Shaping a nanobody to fit RecO

A phenylalanine sits on a strand of the DNA repair protein RecO from an Oscillospiraceae bacterium, in a site that mixes greasy side chains with lysines and an arginine. That site, which extends onto neighbouring loops and helices, is where our nanobody is modelled to bind.

The RecO target sequence: MVNETQNRITTEALVIKEMKLGESDRLVTLFTRDYGIIRAFAAGAANVKSRRCTATSLLTYSSFTIVKKKDIYKIREAAPIRVFFRLGCDIEQLALAQYFCELSYVFVSSGVPDGEFLRLILNSLHFLTSAKRTPPLLKAVTELRAAAISGYMPDLVACGGCGKFEDRVMYFDPLGGRIYCTGCKPADIRLIPLEPTLLKAMRHIVYSELEKLYSFTLPDDTAKRLADITGEYITLQTDHRFTALDFYNTVKEK

The starting nanobody sequence: QVQLVESGGGLVQPGGSLRLSCAASGSIANLILTGWYRQAPGEQRESVASMILDAFFIYADSVKGRFTISRDNAKNTVALQMNSLKPEDTAVYYCHAIDDDGFSDEEYWGQGTQVTVSS

A model of the two together, with the target as the first chain:
Amino acid sequence: MVNETQNRITTEALVIKEMKLGESDRLVTLFTRDYGIIRAFAAGAANVKSRRCTATSLLTYSSFTIVKKKDIYKIREAAPIRVFFRLGCDIEQLALAQYFCELSYVFVSSGVPDGEFLRLILNSLHFLTSAKRTPPLLKAVTELRAAAISGYMPDLVACGGCGKFEDRVMYFDPLGGRIYCTGCKPADIRLIPLEPTLLKAMRHIVYSELEKLYSFTLPDDTAKRLADITGEYITLQTDHRFTALDFYNTVKEK
Amino acid sequence: QVQLVESGGGLVQPGGSLRLSCAASGSIANLILTGWYRQAPGEQRESVASMILDAFFIYADSVKGRFTISRDNAKNTVALQMNSLKPEDTAVYYCHAIDDDGFSDEEYWGQGTQVTVSS
């Protein structure tokens, strides 16, 4: 191939999907720092002795040198940077991590870099696999922040009727993506009452800087309620069935 | 949903040639992977040749240089040209495809066509 080196590029990427081809090869889906979501062919990557085996494994963040060939890339060089899942991780953690990969796949466009989304996913994987935050809390944080930075930001600043910032209870409209005080809440629509702790958590997730996003914890029951709310929100807003979420819900329930 | 139907199998002498064809009920232009597997009696099904769109072509070591995978988007078919056939190529050959349209892969298989290489 006379012009392969002319299109050679280097980027960092999370492996969000992998498929073995034949005896020794892989096709991977990469969430890249510089090119959004791409698909890449890795010759010899399924050979366990190959240095490419680790770098192209699911949920590994790696450096890649790649060349575009039609609608697919070819991996020329690969080096692992961070392996998020090793033997011994439990199935609930793995299932949730795969759901975070599906969020990336759904929200990130091919060929369009999204560094903020990539950092969100990498940070969420870090806290998940290091057991520094519980799965329900990380699900809620990751879901709601993903929606907020991808064009589905709810308006949680103030009551949509009167502009009040605080009330004893605020009512969240997950279809409309806004809140109401008791006096302004519409009749005859689905509303979720938010105690101050839940509203404060949701505002933090939507509005805080990425560096502070993971700086809070919640009681487990509260985190589970929050994760149910954020799950309902993302499903209603995207009208998308997340198959990895279905698997996570199956394995988490005992 | 894609349905795959193979044709072109048969009996051939060693050194001969056969061309297998796989007709798809849906458009093959959108399938990320199309290919051929084979299974001899008492053995595991093995990959023979695969094609990732029109960009990459993967062959088992045992068939490199003898077999060529191709596709015809206008006829909506995938073909396997098999030359210099050997008795060890005797197997049921299956058309295979993967639709990578969603996050989860959808796999499709044909019913198979018998290839017998015998004097």

The phenylalanine is RecO's F41, and the nanobody initially meets it with I52, F56 and I58 of CDR2, its second binding loop. CDR1 lies against RecO's L21, L27 and R39, while CDR3 reaches from RecO's K17 to the helix carrying C101, E102 and Y105.

All structures and binding outcomes here are computed estimates, and none has been measured. Each variant adds mutations to the reference, meaning the best nanobody so far, and is compared with it.

1. L33Y with D54S ranks far worse than the starting design. In the reference, L33 touches RecO's L21, and D54 makes a backbone hydrogen bond to RecO's K70. The variant cannot be placed reliably, so its contacts are unknown. Crowding by the tyrosine and the loss of an acid beside a lysine are both plausible causes.

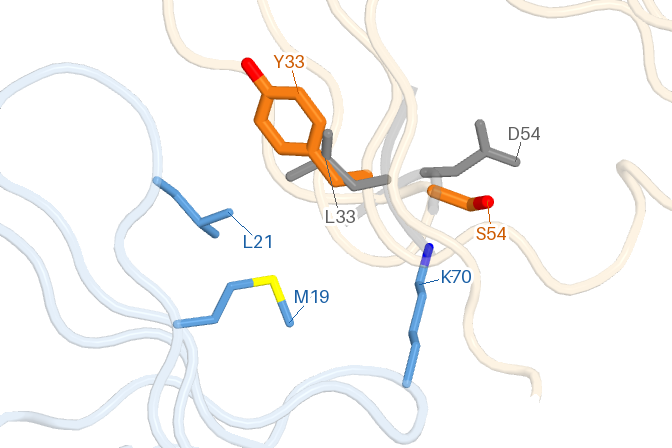
L33Y and D54S beside RecO's M19, L21 and K70, with old side chains in gray, new ones in orange and target residues in blue. The close-ups each come from a single predicted structure, whose polar contacts are dashed; the text goes by what most predictions agree on, which may be fewer bonds.

2. A55I with F103Y is predicted to strengthen binding, and becomes the reference. Position 55 gives up a backbone hydrogen bond to RecO's K69 but now reaches I72 as well as K70. Y103 keeps the old ring's contacts with RecO's C101, E102 and Y105 and its backbone bond to K17, while adding a hydrogen bond to the target's I16 backbone and contact with A244. The new hydroxyl, the larger greasy surface at 55, or both may help.

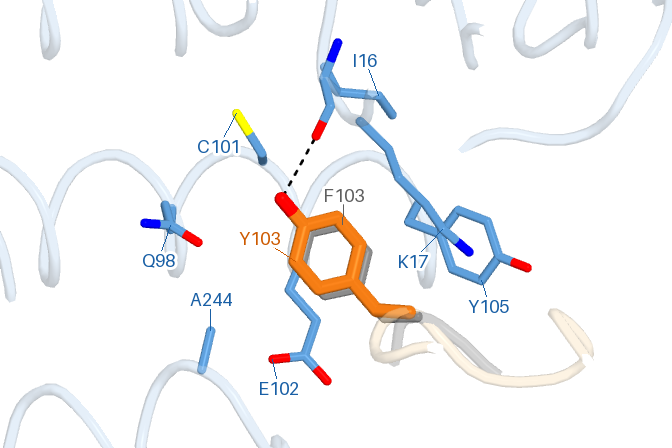
F103Y among RecO's I16, K17, C101, E102, Y105 and A244.

3. I52T with D100P is far less likely to bind, by the model. I52 had rested against RecO's L21, L27 and F41, and D100 had formed a salt bridge with RecO's R39 and a backbone hydrogen bond to its Y105. No dependable complex emerges. Threonine brings a polar group to an oily patch, and proline removes a charge while constraining the backbone, so either could be responsible.

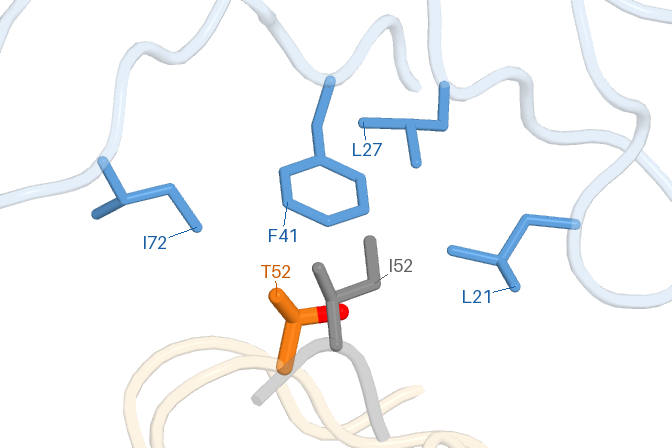
I52T with RecO's L21, L27, F41 and I72.

4. I32W with Y103I is expected to reduce affinity sharply. The reference's I32 lies against RecO's L27 and R39, while its Y103 spans the gap between the target's strand and helix. The model finds no convincing fit for the variant. Tryptophan may be too large at 32, and isoleucine offers neither the flat ring nor the hydroxyl of tyrosine.

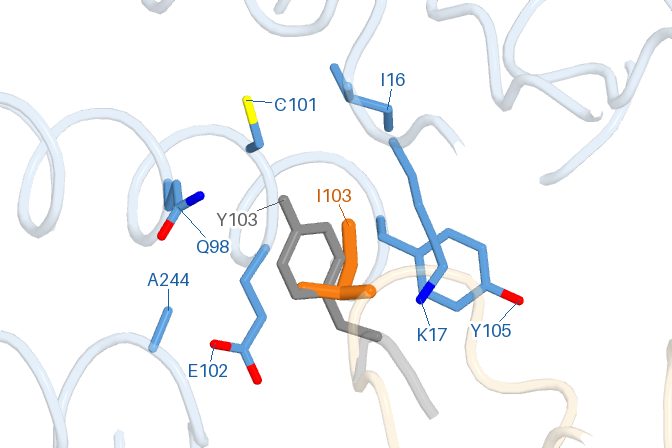
Y103I near RecO's I16, K17, C101, E102 and Y105.

5. D54F with Y103P ranks far worse. In the current reference, D54 forms a salt bridge with RecO's K70, which phenylalanine cannot do. Proline removes the ring that Y103 sets against the target helix and may disturb its backbone bond to RecO's K17. These are inferences from the old contacts, since the variant's placement is uncertain.

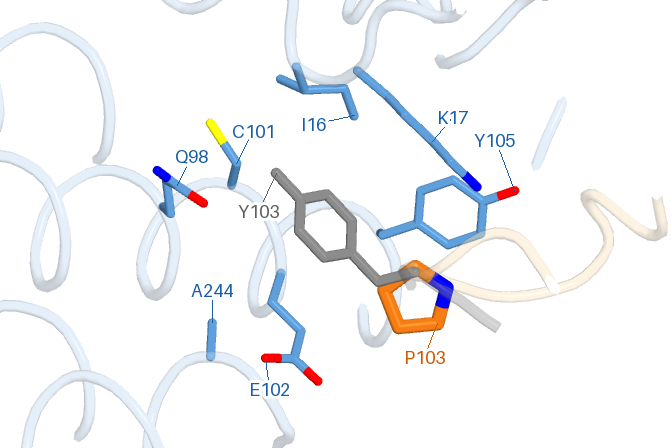
Y103P alongside RecO's I16, K17, C101, E102 and Y105.

6. F56W with D100G is predicted to weaken binding. W56 retains the phenylalanine's contacts with RecO's F41, K69, I72 and K74, and adds Y73. G100 loses the salt bridge and only grazes RecO's R39. CDR3 gains hydrogen bonds elsewhere, but the nanobody's I32 and I52 both leave RecO's L27. The new contacts apparently fail to repay the lost charge pair and hydrophobic fit.

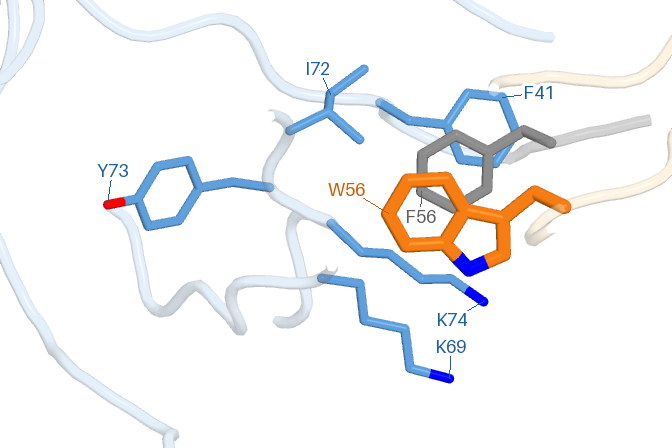
F56W with RecO's F41, K69, I72, Y73 and K74.

7. I32L with I52V ranks better, and both mutations carry forward. L32 touches RecO's L27 and R39 just as isoleucine did. The shorter V52 keeps RecO's L21 and L27 but lets go of F41. Meanwhile the nanobody's I58 reaches RecO's L21, and its G102 takes over from D100 in bonding to RecO's Y105. Both mutations preserve hydrophobic character and may let the loops settle more comfortably, though the contacts offer no clear explanation.

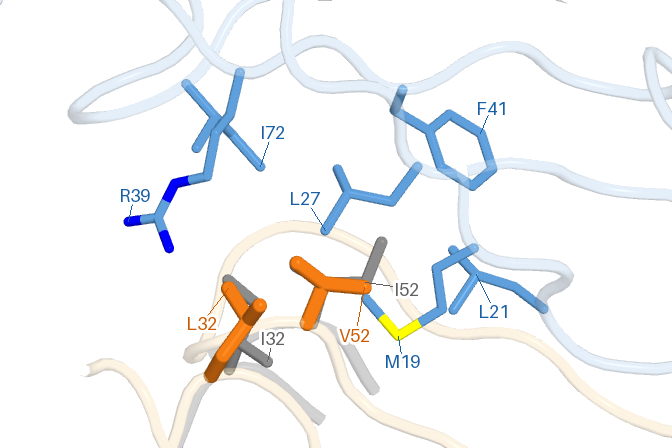
I52V and I32L beside RecO's L21, L27, R39, F41 and I72.

8. With F56D and Y103V, predicted binding is far weaker. F56 had nestled among RecO's F41, I72, K69 and K74, and Y103 had linked the target's strand and helix. With both rings gone, the model cannot settle on a complex. Aspartate might seem a natural partner for those lysines, but their long hydrocarbon stems, together with F41 and I72, probably suit a ring better.

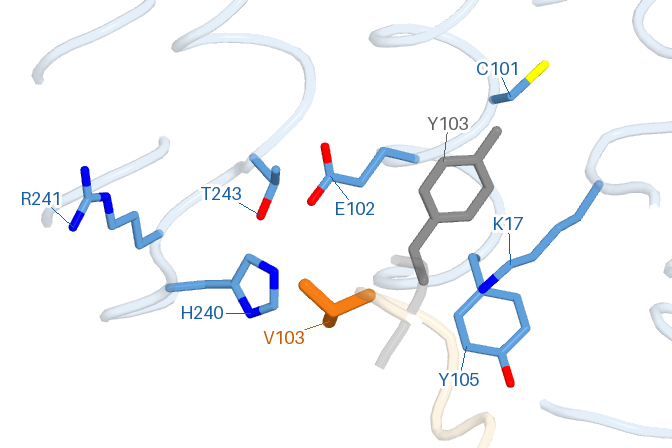
Y103V near RecO's K17, C101, E102, Y105 and H240.

9. L53F with S104W ranks about the same, so the reference stays. L53 only brushed RecO's I72, whereas F53 leans on both I72 and R39. W104 exchanges serine's hydrogen bond to RecO's T243 for one to E102, and lies against the target's Q98, T243 and A244. The nanobody's V52 also trades RecO's L21 for I72. Covering more surface brings no evident net gain here.

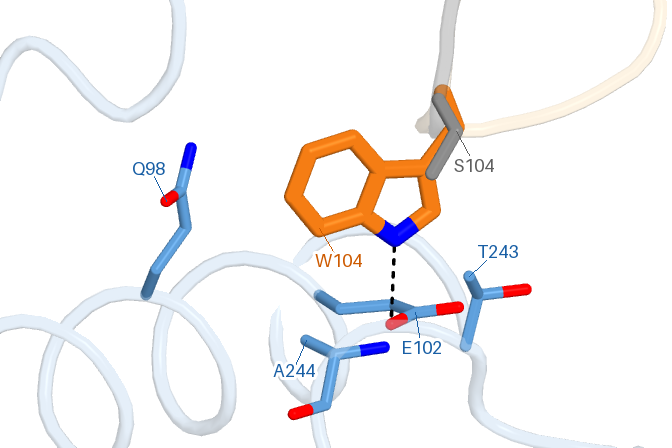
S104W with RecO's Q98, E102, T243 and A244.

10. L53F with Y103H is expected to reduce affinity greatly. F53 makes fuller contact with RecO's I72 than leucine did. H103, however, touches only RecO's V106, losing the tyrosine's hydrogen bonds to I16 and K17 and its seat on C101, E102 and Y105. Because L53F was tolerated in variant 9, the smaller, more polar histidine is the likelier cause.

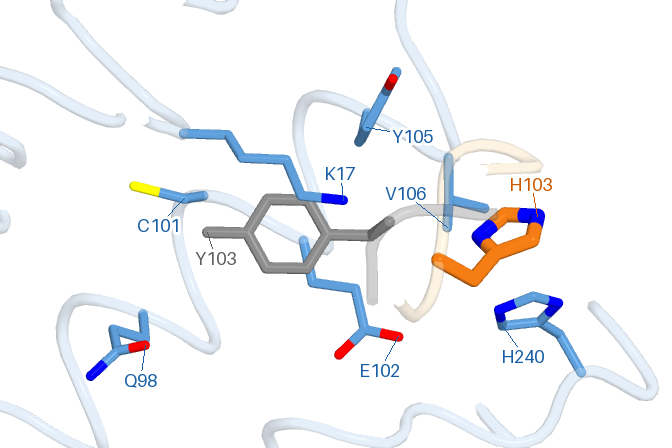
Y103H among RecO's K17, C101, E102, Y105 and V106.

11. L53F with D105F ranks worse. Position 53 remains marginal, skimming RecO's R39 instead of I72. The nanobody's F105 replaces a salt bridge to RecO's K17 with nonpolar contact against K17 and M19, and its D100 picks up a bridge to that lysine. Further away, V52 and I58 both lose RecO's L21, so the cost may lie in this wider rearrangement.

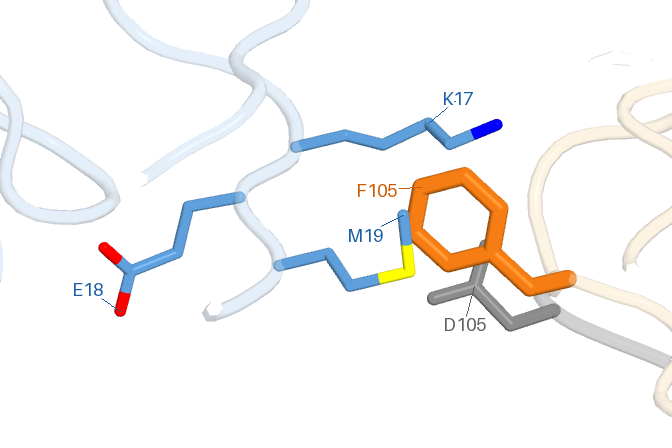
D105F beside RecO's K17, E18 and M19.

12. F56D with I98R makes the nanobody far less likely to bind, by the model. It removes the ring beside RecO's F41 and I72, and replaces the isoleucine on RecO's M19 with a long, positive side chain. No trustworthy arrangement is found. Both mutations put charge where hydrophobic contact had been, which probably explains the result without showing which matters more.

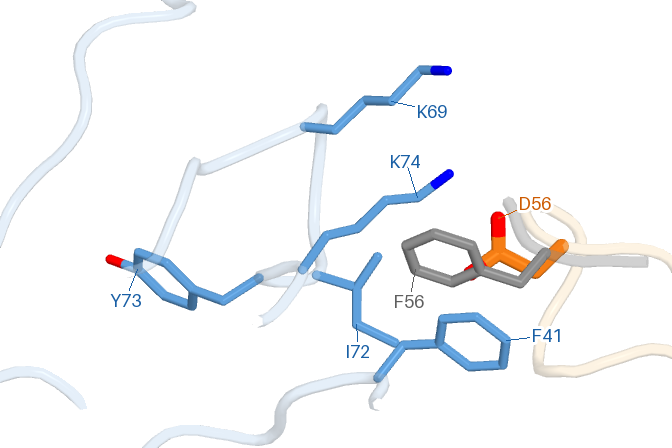
F56D near RecO's F41, K69, I72, Y73 and K74.

13. I55E with D105H leaves predicted binding about unchanged, and is not kept. Where I55 simply touched RecO's K70 and I72, E55 adds hydrogen bonds along the target's K69 to I72 stretch, but sits near the like-charged D71. H105 gives up the salt bridge to RecO's K17 and rests on M19. Gains and losses may cancel, and that salt bridge appears dispensable in this setting.

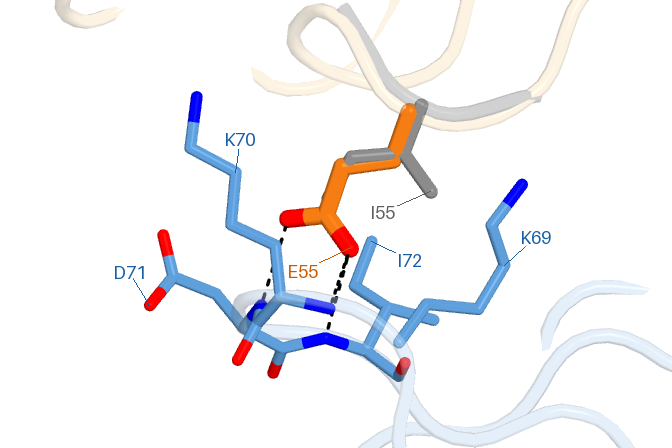
I55E alongside RecO's K69, K70, D71 and I72.

14. F56Y with D100R ranks far worse. Y56 holds on to RecO's F41 and K74 but loses K69 and I72. R100 puts a positive charge beside RecO's R39, where aspartate had supplied a complementary one. The nanobody's L33 also leaves RecO's L21, and its D54 loses the bridge to K70. Repulsion is an appealing explanation, although the added hydroxyl at 56 may contribute.

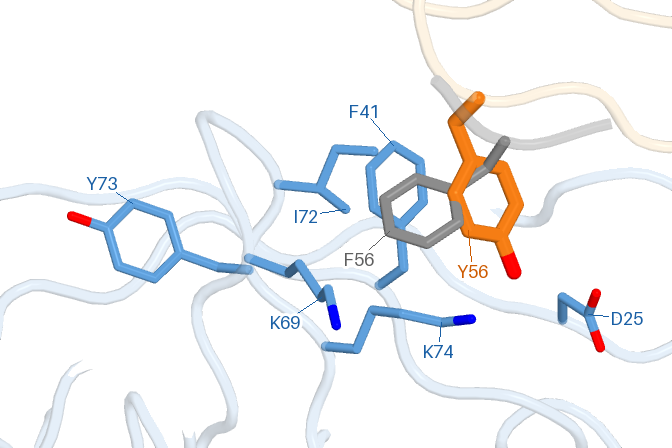
F56Y with RecO's D25, F41, K69, I72 and K74.

15. L53Y with I55L has little effect on expected affinity, and the reference stands. Y53 sits more fully against RecO's I72 than leucine did, and L55 preserves the contacts with RecO's K70 and I72. The nanobody's D54 loses its salt bridge and V52 loses RecO's L21. This part of CDR2 seems able to exchange contacts without much consequence.

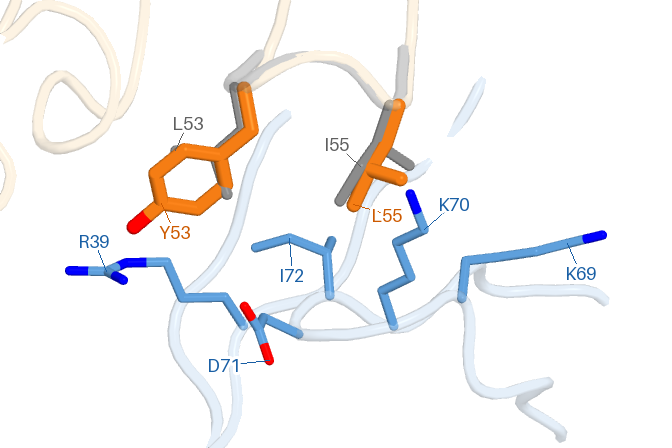
I55L and L53Y near RecO's R39, K69, K70, D71 and I72.

16. L33V with I58V is expected to enhance affinity, giving a new reference. V33 still touches RecO's L21, and V58 keeps the target's L21 and F41 while adding D25. Nearby, I55 gains RecO's K69, F56 gains its Y73, and V52 moves from its L21 to I72. Trimming these side chains may allow CDR2 to sit closer while keeping the surface hydrophobic.

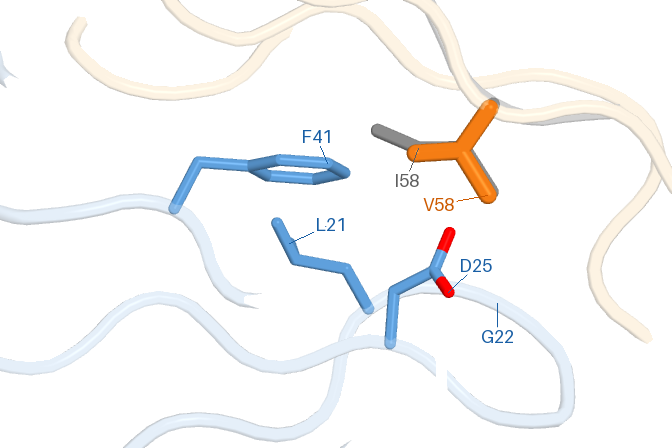
I58V beside RecO's L21, G22, D25 and F41.

17. G102W with Y103K is predicted to weaken binding, and is set aside. W102 trades glycine's backbone hydrogen bond to RecO's Y105 for contact with the target's I16, K17, T29 and Y105. K103 abandons all of the tyrosine's contacts and scarcely reaches RecO's H240. The tryptophan seems to take over part of the tyrosine's territory without making up for the lost hydrogen bonds.

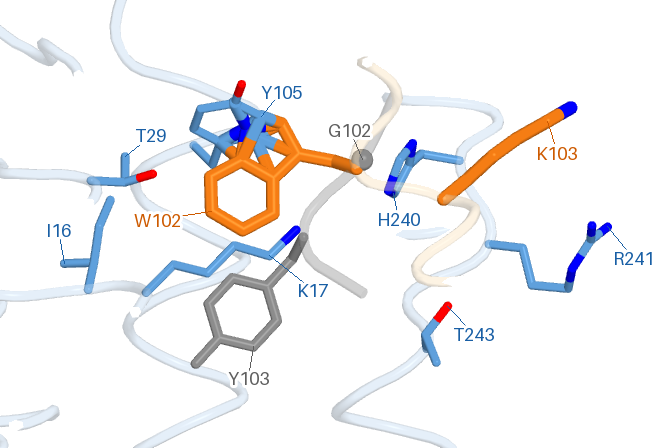
Y103K and G102W, with the old nanobody laid onto the new pose, near RecO's I16, K17, T29, Y105 and H240.

The best design overall is variant 16, which carries I32L, L33V, I52V, A55I, I58V and F103Y. It ranks far better than the start, and its interface is predicted with confidence.

The final nanobody sequence: QVQLVESGGGLVQPGGSLRLSCAASGSIANLLVTGWYRQAPGEQRESVASMVLDIFFVYADSVKGRFTISRDNAKNTVALQMNSLKPEDTAVYYCHAIDDDGYSDEEYWGQGTQVTVSS

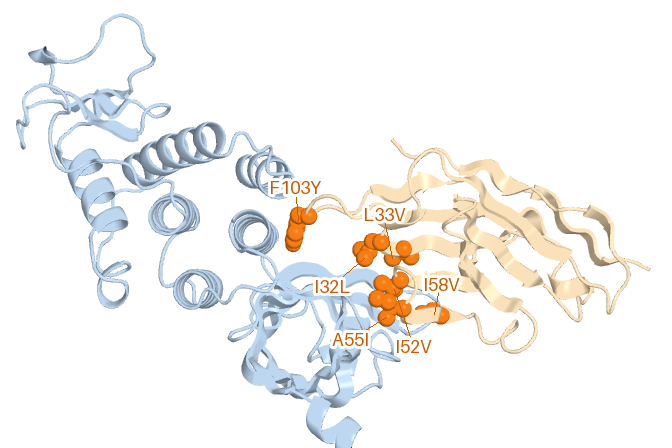
The whole final complex, with RecO in pale blue, the nanobody in pale orange and side chains that differ from the start as orange spheres.

So what does RecO want from a binder? The mutations came in pairs, so preferences at single positions are inferences, but the predictions favor an aromatic anchor in both CDR2 and CDR3. The nanobody's F56 sits among RecO's F41, I72, Y73 and flanking lysines. Its Y103 lies on the target helix while hydrogen bonding to the strand at I16 and K17. Every variant that replaces F56 or Y103 ranks worse, even with another aromatic residue.

Over RecO's L21, L27, F41 and I72, the predictions favor modest aliphatic side chains: leucine at nanobody position 32, valines at 33, 52 and 58, and isoleucine at 55. They also favor keeping I98 against RecO's M19 and the acidic D100 opposite its R39. Nanobody positions 53, 55 and 104 look more permissive, and the salt bridges from D54 and D105 can each disappear without a net predicted penalty.

The changes to avoid, by the model, are large rings at 32 or 33, proline at 100 or 103, polar or charged residues at 52, 56 or 98, and a positive charge facing RecO's R39. Small adjustments of shape around intact anchors are what the predictions reward.